# Design review: an antibody Fv against a Calditrichota thioredoxin-like protein

The starting design is an antibody Fv that sits across helices, strands and loops of a thioredoxin-like fold domain-containing protein from Calditrichota, mainly through CDR-H3 and CDR-L2. All structures and outcomes here are computed, with each effect inferred by comparing predicted interfaces and none measured.

Target sequence: MSRKIKAILFTHPTCVGCGESIRRMQQWAEERDDLDFEVMSLAGASGHAQAARWHIHSVPTIIFDNNPRYHIMGIPSKTTFEQMMETVRAARTTGGE

Starting design: VH: QVQLQQSRAELARPGASVKMSCKASGYTSTSLAIQWVKQRPGQALEWIGYIYLNNGESKNNQKFKDKATLTADKSSSTAYMQLSSLTSDDSAVYYCARGPKILAYWGQGTTLTVSS VL: DIVLTQSPAILSVTPGDSVSLSCRASQSVESNLHWYQQRSHESPRLLITYIFYLESGIPSRFSGNGSGTDFTLNINSVETEDFGMYFCQQSSSKTITFGGGTKLEIK

Predicted structure:
Amino acid sequence: MSRKIKAILFTHPTCVGCGESIRRMQQWAEERDDLDFEVMSLAGASGHAQAARWHIHSVPTIIFDNNPRYHIMGIPSKTTFEQMMETVRAARTTGGE
Amino acid sequence: QVQLQQSRAELARPGASVKMSCKASGYTSTSLAIQWVKQRPGQALEWIGYIYLNNGESKNNQKFKDKATLTADKSSSTAYMQLSSLTSDDSAVYYCARGPKILAYWGQGTTLTVSS
Amino acid sequence: DIVLTQSPAILSVTPGDSVSLSCRASQSVESNLHWYQQRSHESPRLLITYIFYLESGIPSRFSGNGSGTDFTLNINSVETEDFGMYFCQQSSSKTITFGGGTKLEIK
Repeated sequence: MSRKIKAILFTHPTCVGCGESIRRMQQWAEERDDLDFEVMSLAGASGHAQAARWHIHSVPTIIFDNNPRYHIMGIPSKTTFEQMMETVRAARTTGGE
Repeated sequence: QVQLQQSRAELARPGASVKMSCKASGYTSTSLAIQWVKQRPGQALEWIGYIYLNNGESKNNQKFKDKATLTADKSSSTAYMQLSSLTSDDSAVYYCARGPKILAYWGQGTTLTVSS
Repeated sequence: DIVLTQSPAILSVTPGDSVSLSCRASQSVESNLHWYQQRSHESPRLLITYIFYLESGIPSRFSGNGSGTDFTLNINSVETEDFGMYFCQQSSSKTITFGGGTKLEIK
């Protein structure tokens, strides 16, 4: 199998929905072996720079496989998360990498 | 709800080996990263390593490379840790916990006493 | 290797006092800093993730702040169930490390 799908959750210290998004993503990452979940804060230099590069204007926002085309805005539902995981897996096989 | 049930307390002599278990329940279908943590009385928590129950992928803290061996039995949803060449420094409570980076669910701990 | 240094080692207080517990990292962990509570003879309990975010069921008297290398856990108006050990933990590398802990005890 290829490398794990990478998910980056962008947060901010004052973000109301970020705690719940973290809990959900942490739980879903624990239930599978094909997901690597990370958190980046807009208040930090790395997170600020990365959000600027990907034109992220709201939090929480999750970016998959370092590709802002594959994103979830707001607190993710399980259905939306599973659909995104399937979309990213399909894109990998179609793209050959 | 995920639950982690650890094996009962162990009493061992120096030089022996022990194998303790951590049984996961309350999940239905997916892999589970089980972390192992050591805590000597009155001291801080010390990370030993992790193992995935579904495929046995594991990583140990370099400090525990020759001390702890992590294994898993997928059919019983049980992680095992074997501690070898025991010394009094191995006397501690050993916890298993669930989470790839953050330890949200913990077992009750297994106390190991190594005495001569 | 990232070392987390907690201070004070022991903090003696009366219920109703407000306290701040410090965790300092030897190098930046960015936002990858988490807090745990451990009561006597119990397993650790996750309190706060990524500096700020309270876990479900954690009372609002707990809060966290900080950035980079300096982090604080605040307990506003300590209650009797709050006595015990508090640990910080970093997850910015593949290896997990914990701070040495702060014991919160009744005066």

Binder residues carry H: for the heavy chain or L: for the light chain, and target residues have no prefix. Numbering runs sequentially along each chain rather than following an antibody scheme.

CDR-H3 faces an acidic stretch of the target. H:R98 forms salt bridges with E30 and E31, while H:K101 pairs with D36 and hydrogen bonds to the F37 backbone. H:P100 rests on E30, H:I102 on Q26, and H:S31 of CDR-H1 on D33.

CDR-L2 covers a more hydrophobic surface. L:Y50 lies against I22 and V39, and L:F52 against P13. L:Y53 covers C18, G19 and I22 and hydrogen bonds to the backbone of target H12. R23 meets L:E55 and the backbone of L:L54, and in CDR-L1, L:E30 hydrogen bonds to S46.

## 1. H:S31→Y

Predicted affinity for the H:S31→Y mutant stays about the same. The CDR-H1 serine contacts D33, whereas tyrosine spreads across E31, R32 and D33. Covering these charged residues with a ring apparently earns little, and the starting design stays.

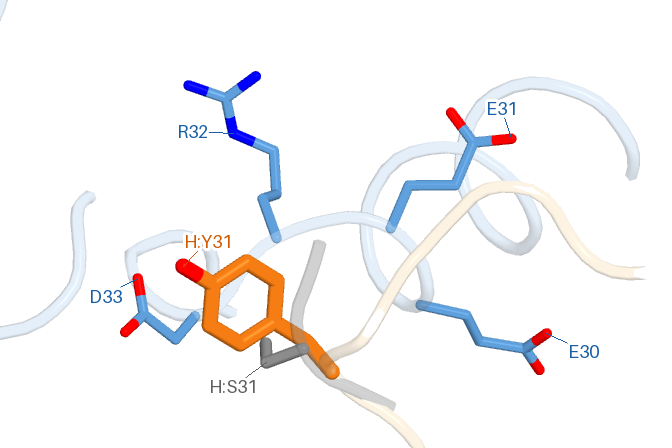
H:S31→Y beside target E30, E31, R32 and D33, with the old side chain in gray, the new one in orange and target residues in blue. Here and below, any dashes link polar atoms that lie close in one sampled model; the description keeps to bonds found in a majority of the models.

## 2. H:L32→F/L:S56→D

In this binder, H:L32→F/L:S56→D leaves predicted binding essentially unaltered. In CDR-H1, phenylalanine only grazes E30, as leucine does. In CDR-L2, aspartate turns a glancing contact with R23 into packing and a salt bridge, but also comes close to the negative E20. Attraction and repulsion may cancel, and neither substitution is kept.

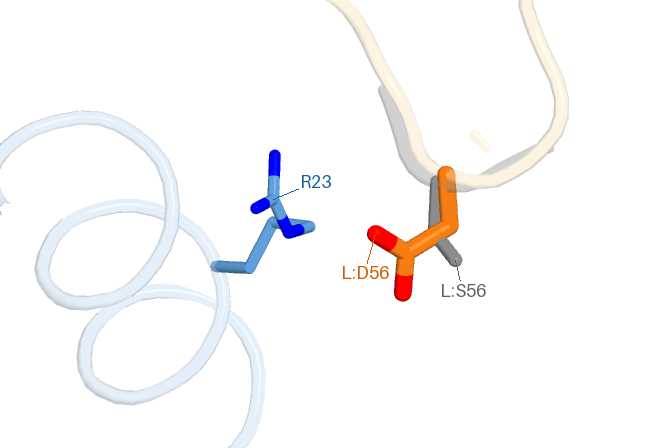
L:S56→D next to target R23.

## 3. L:Y53→A

The binder with L:Y53→A is expected to bind less avidly than the starting design. Alanine still reaches I22 but gives up C18, G19 and the hydrogen bond to the target H12 backbone. Neighbouring L:F52 picks up C18, which seems a poor replacement for the surface the ring covers. The tyrosine is retained.

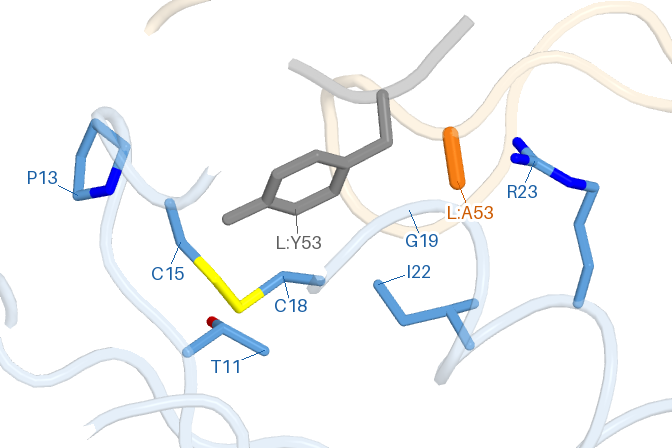
L:Y53→A among target residues including C18, G19 and I22.

## 4. L:S31→V

Taken alone, L:S31→V is predicted to bind the target more tightly than the starting design. This CDR-L1 serine merely skims V39 and S41, while valine settles against V39. A compact nonpolar side chain probably suits that hydrophobic strand residue better than a hydroxyl does. This mutant becomes the best design so far.

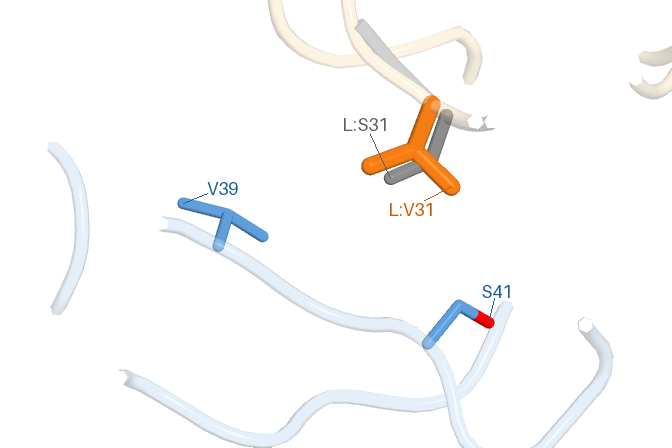
L:S31→V with target V39 and S41.

## 5. L:V31→K

With L:V31→K installed, the Fv is predicted to be a far inferior binder. Valine rests on V39, but the lysine mutant cannot be placed reliably on the target, so its contacts are unknown. A long, charged side chain is plausibly a poor partner for V39. Valine stays.

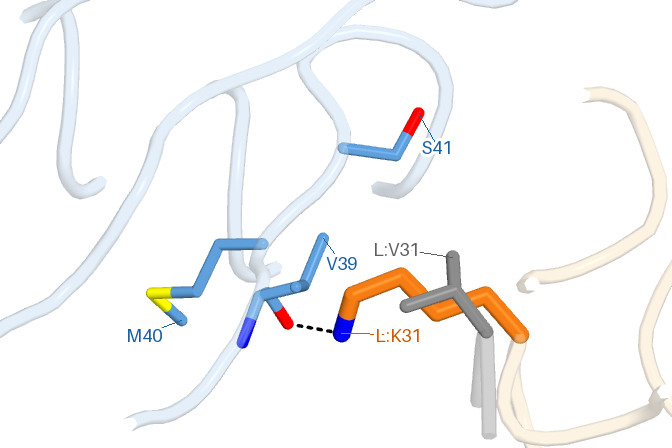
L:V31→K near target V39, M40 and S41.

## 6. H:S31→A/H:I102→D

Swap in H:S31→A/H:I102→D and modelled binding ends up much weaker. At H:31, serine lightly brushes E30 and R32, and alanine does the same while also brushing D33. In CDR-H3, aspartate loses most of isoleucine's packing against Q26. Elsewhere, the L:E55 salt bridge to R23 disappears and L:E30 gains a hydrogen bond to S46.

Aspartate is the likelier cause, since it puts a negative charge in a loop facing E30 and D36, but the pair does not separate the effects. Both are dropped.

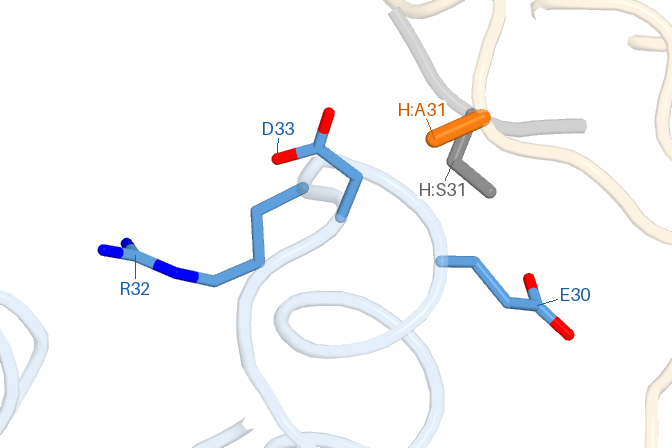
H:S31→A alongside target E30, R32 and D33.

## 7. H:S31→Y

Predicted affinity for H:S31→Y, now on the design carrying L:V31, is about unchanged. Tyrosine replaces faint contacts at E30 and R32 with packing across E31, R32 and D33, while L:E55 loses its salt bridge to R23. These changes may offset each other, or both may matter little. The substitution is not carried forward.

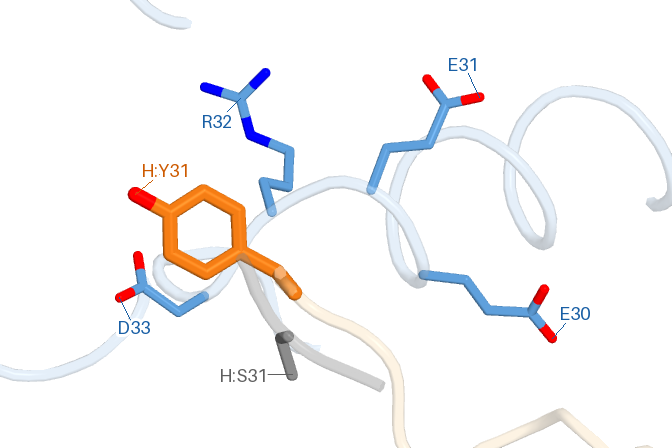
H:S31→Y with target E30 through D33.

## 8. H:N54→H

In this binder, H:N54→H does not appreciably alter computed binding. Asparagine and histidine alike only just reach D33 from CDR-H2, which suggests a peripheral position. The best design so far stands.

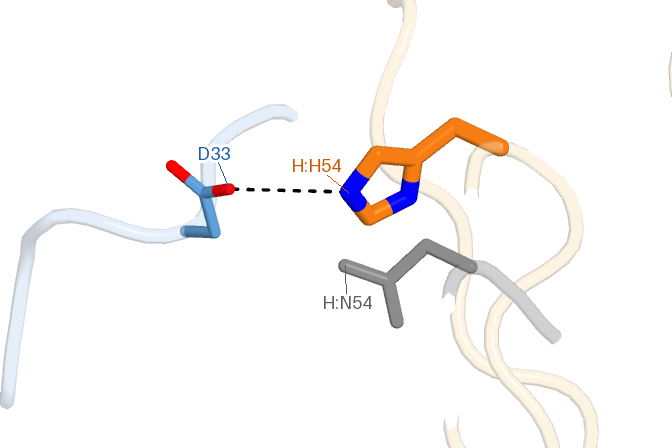
H:N54→H beside target D33.

## 9. L:Y50→L/L:E55→L

The binder with L:Y50→L/L:E55→L is expected to bind far less avidly than the best design so far. Before the change, L:Y50 spans I22 and V39, and L:E55 lies against R23 and forms a salt bridge with it. The mutant has no dependable modelled placement, so there are no new contacts to compare. Loss of the ring, the charge or both could be responsible, and neither leucine is kept.

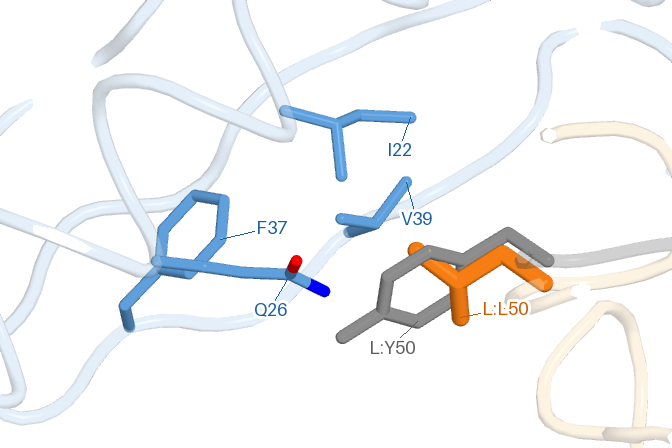
L:Y50→L with target I22, Q26, F37 and V39.

## 10. H:R98→G/H:G99→I

Taken as a pair, H:R98→G/H:G99→I is predicted to bind much less tightly than the best design so far. Glycine has no lasting target contact, forfeiting arginine's packing and salt bridge at E30. Isoleucine now presses against E30, which H:G99 hardly reaches. H:K101 also loses its hydrogen bond to the F37 backbone, though L:Y53 gains packing against T11.

Giving a carboxylate a hydrocarbon neighbour in place of a counter-charge is probably unfavorable, and moving the glycine may also reshape CDR-H3. The pair is discarded.

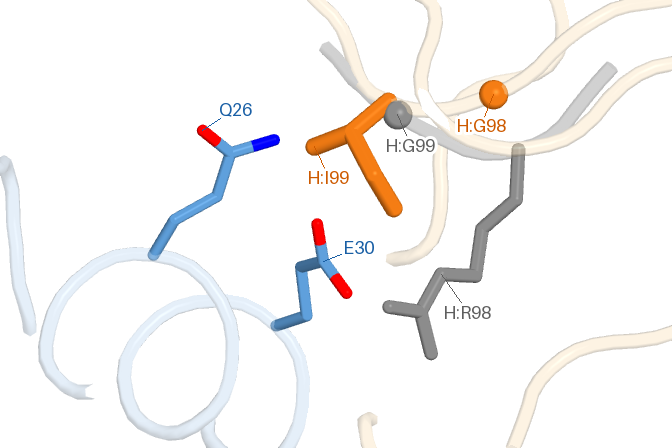
H:R98→G/H:G99→I near target Q26 and E30.

## 11. L:E55→V

With L:E55→V installed, the Fv is modelled as an inferior binder. Glutamate packs and pairs with R23, whereas valine makes no consistent target contact. L:Y53 also loses a hydrogen bond to T11, while H:S29 gains one to the E31 backbone and H:S31 moves against R32.

Losing touch with R23 is a plausible cause. The salt bridge alone may not explain it, since mutant 7 loses that bridge without a net penalty. Glutamate stays.

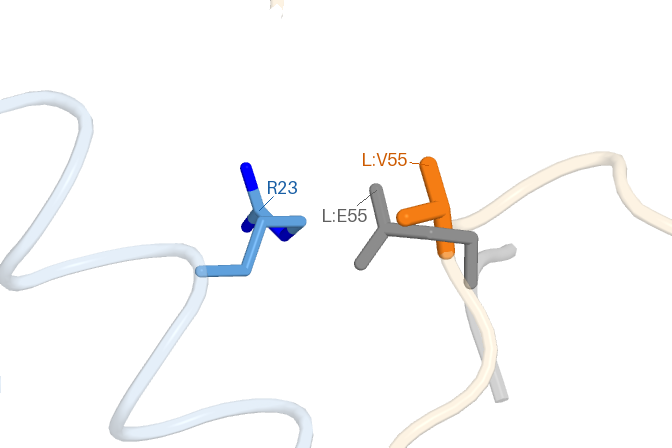
L:E55→V next to target R23.

## 12. H:R98→K/L:Y53→V

Swap in H:R98→K/L:Y53→V and the Fv ends up a weaker predicted binder. Lysine preserves the E30 salt bridge but not arginine's packing. Valine touches G19, I22 and R23, giving up C18 and the hydrogen bonds to target T11 and H12.

The whole Fv also shifts. H:P100 leaves E30, L:F52 leaves P13, and the L:E55 salt bridge to R23 breaks. New hydrogen bonds join H:T28 to the E31 backbone, H:T30 to D33 and L:E30 to S46. The decline cannot be assigned to either substitution, and neither is kept.

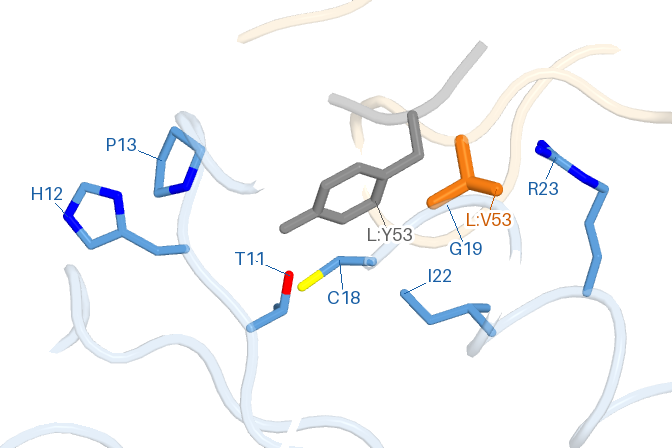
L:Y53→V among target residues including T11, H12, C18, G19, I22 and R23.

## 13. L:Y53→K

Predicted affinity for the L:Y53→K mutant falls sharply. Tyrosine covers C18, G19 and I22 and hydrogen bonds to target T11 and H12, while the lysine complex is too uncertain to interpret. Together with the alanine and valine results, this suggests that the largely nonpolar patch prefers a broad ring, and nearby R23 may also disfavor a positive charge. Lysine is rejected.

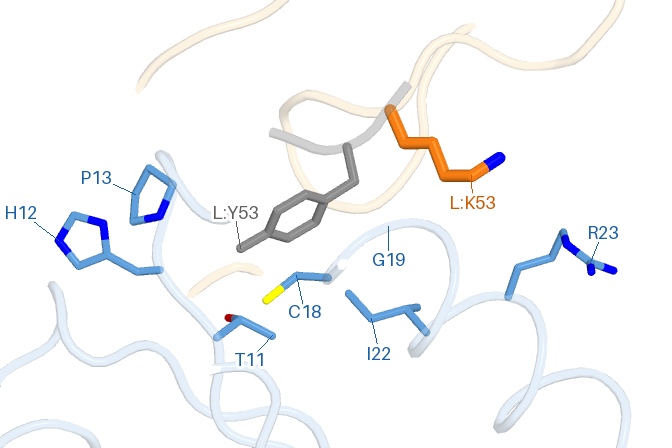
L:Y53→K with target T11, H12, P13, C18, G19, I22 and R23.

## 14. H:I102→F

In this binder, H:I102→F boosts predicted binding. Isoleucine rests only on Q26, whereas phenylalanine also reaches I22 and its backbone hydrogen bonds to Q26. H:P100 gains packing against Q26 too. The larger ring appears to seat CDR-H3 more closely along the helix. This mutant, which retains L:V31, is now the best design so far.

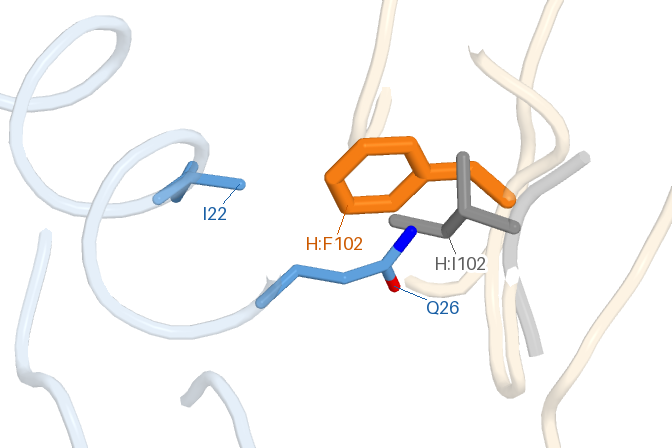
H:I102→F beside target I22 and Q26.

## 15. H:S31→Y/L:Y53→F

The binder with H:S31→Y/L:Y53→F is expected to bind more avidly than the best design so far. At H:31, tyrosine keeps the D33 contact and adds R32, but a backbone hydrogen bond to E30 goes. At L:53, phenylalanine still covers C18, G19 and I22, and packs against target T11 and H12 where tyrosine makes hydrogen bonds.

The ring therefore seems to matter more than its hydroxyl. H:S31→Y is neutral in earlier designs, which hints at L:Y53→F as the source of the gain, but neither is tested alone in this background. Both are carried forward.

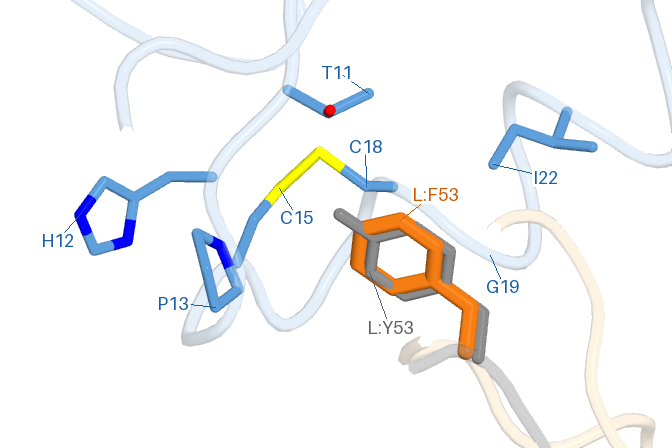
L:Y53→F among target residues including T11, H12, C18, G19 and I22.

## 16. H:S29→L

Taken alone, H:S29→L is predicted to bind about as tightly as the best design so far. The CDR-H1 serine hydrogen bonds to the E30 and E31 backbones and rests on E31, while leucine only skims both. The contacts do not explain why this loss costs so little. Serine stays.

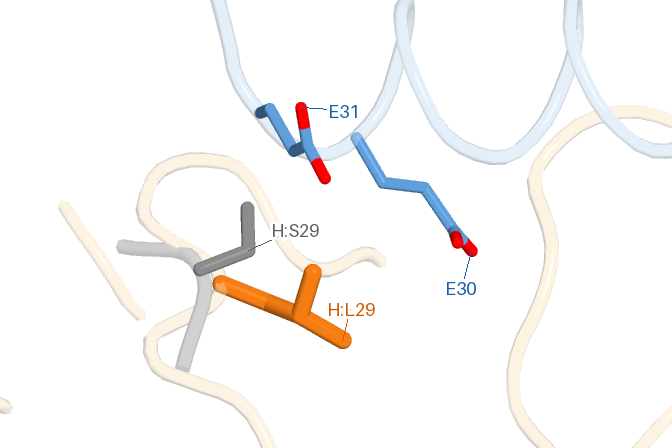
H:S29→L near target E30 and E31.

## The final design and what the target wants

The best design overall is mutant 15, carrying H:S31→Y/H:I102→F/L:S31→V/L:Y53→F. Its interface is modelled with confidence, and it is predicted to bind far better than the starting design.

Final design: VH: QVQLQQSRAELARPGASVKMSCKASGYTSTYLAIQWVKQRPGQALEWIGYIYLNNGESKNNQKFKDKATLTADKSSSTAYMQLSSLTSDDSAVYYCARGPKFLAYWGQGTTLTVSS VL: DIVLTQSPAILSVTPGDSVSLSCRASQSVEVNLHWYQQRSHESPRLLITYIFFLESGIPSRFSGNGSGTDFTLNINSVETEDFGMYFCQQSSSKTITFGGGTKLEIK

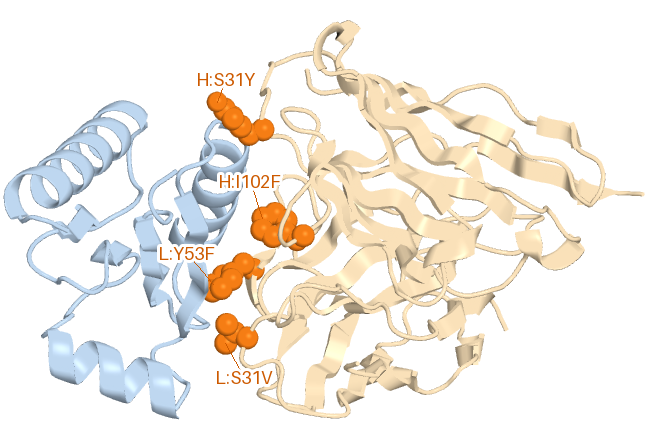
The final complex, with the target in pale blue, the binder in pale orange and side chains that differ from the start as orange spheres.

The predictions favor aromatic coverage around target I22, approached by L:Y50, L:F53 and H:F102, with L:F52 alongside on P13. L:53 does best with a ring and does not appear to need a hydroxyl. H:102 prefers phenylalanine to isoleucine for spanning I22 and Q26, and L:31 benefits from a compact hydrophobic side chain against V39.

On the acidic side, they favor keeping H:R98 opposite E30. H:K101 pairs with D36 in both the starting and final designs, though no mutant tests it. L:E55 is worth keeping over valine, even though it is not among the final design's main contacts. Single substitutions at H:29, H:31 and H:54 make little predicted difference.

The predictions argue against lysine at L:31 or L:53 and against small side chains at L:53. With less certainty, because these come only in pairs, they also disfavor an acid at H:102, removing the L:Y50 ring, and replacing H:R98 and H:G99 together.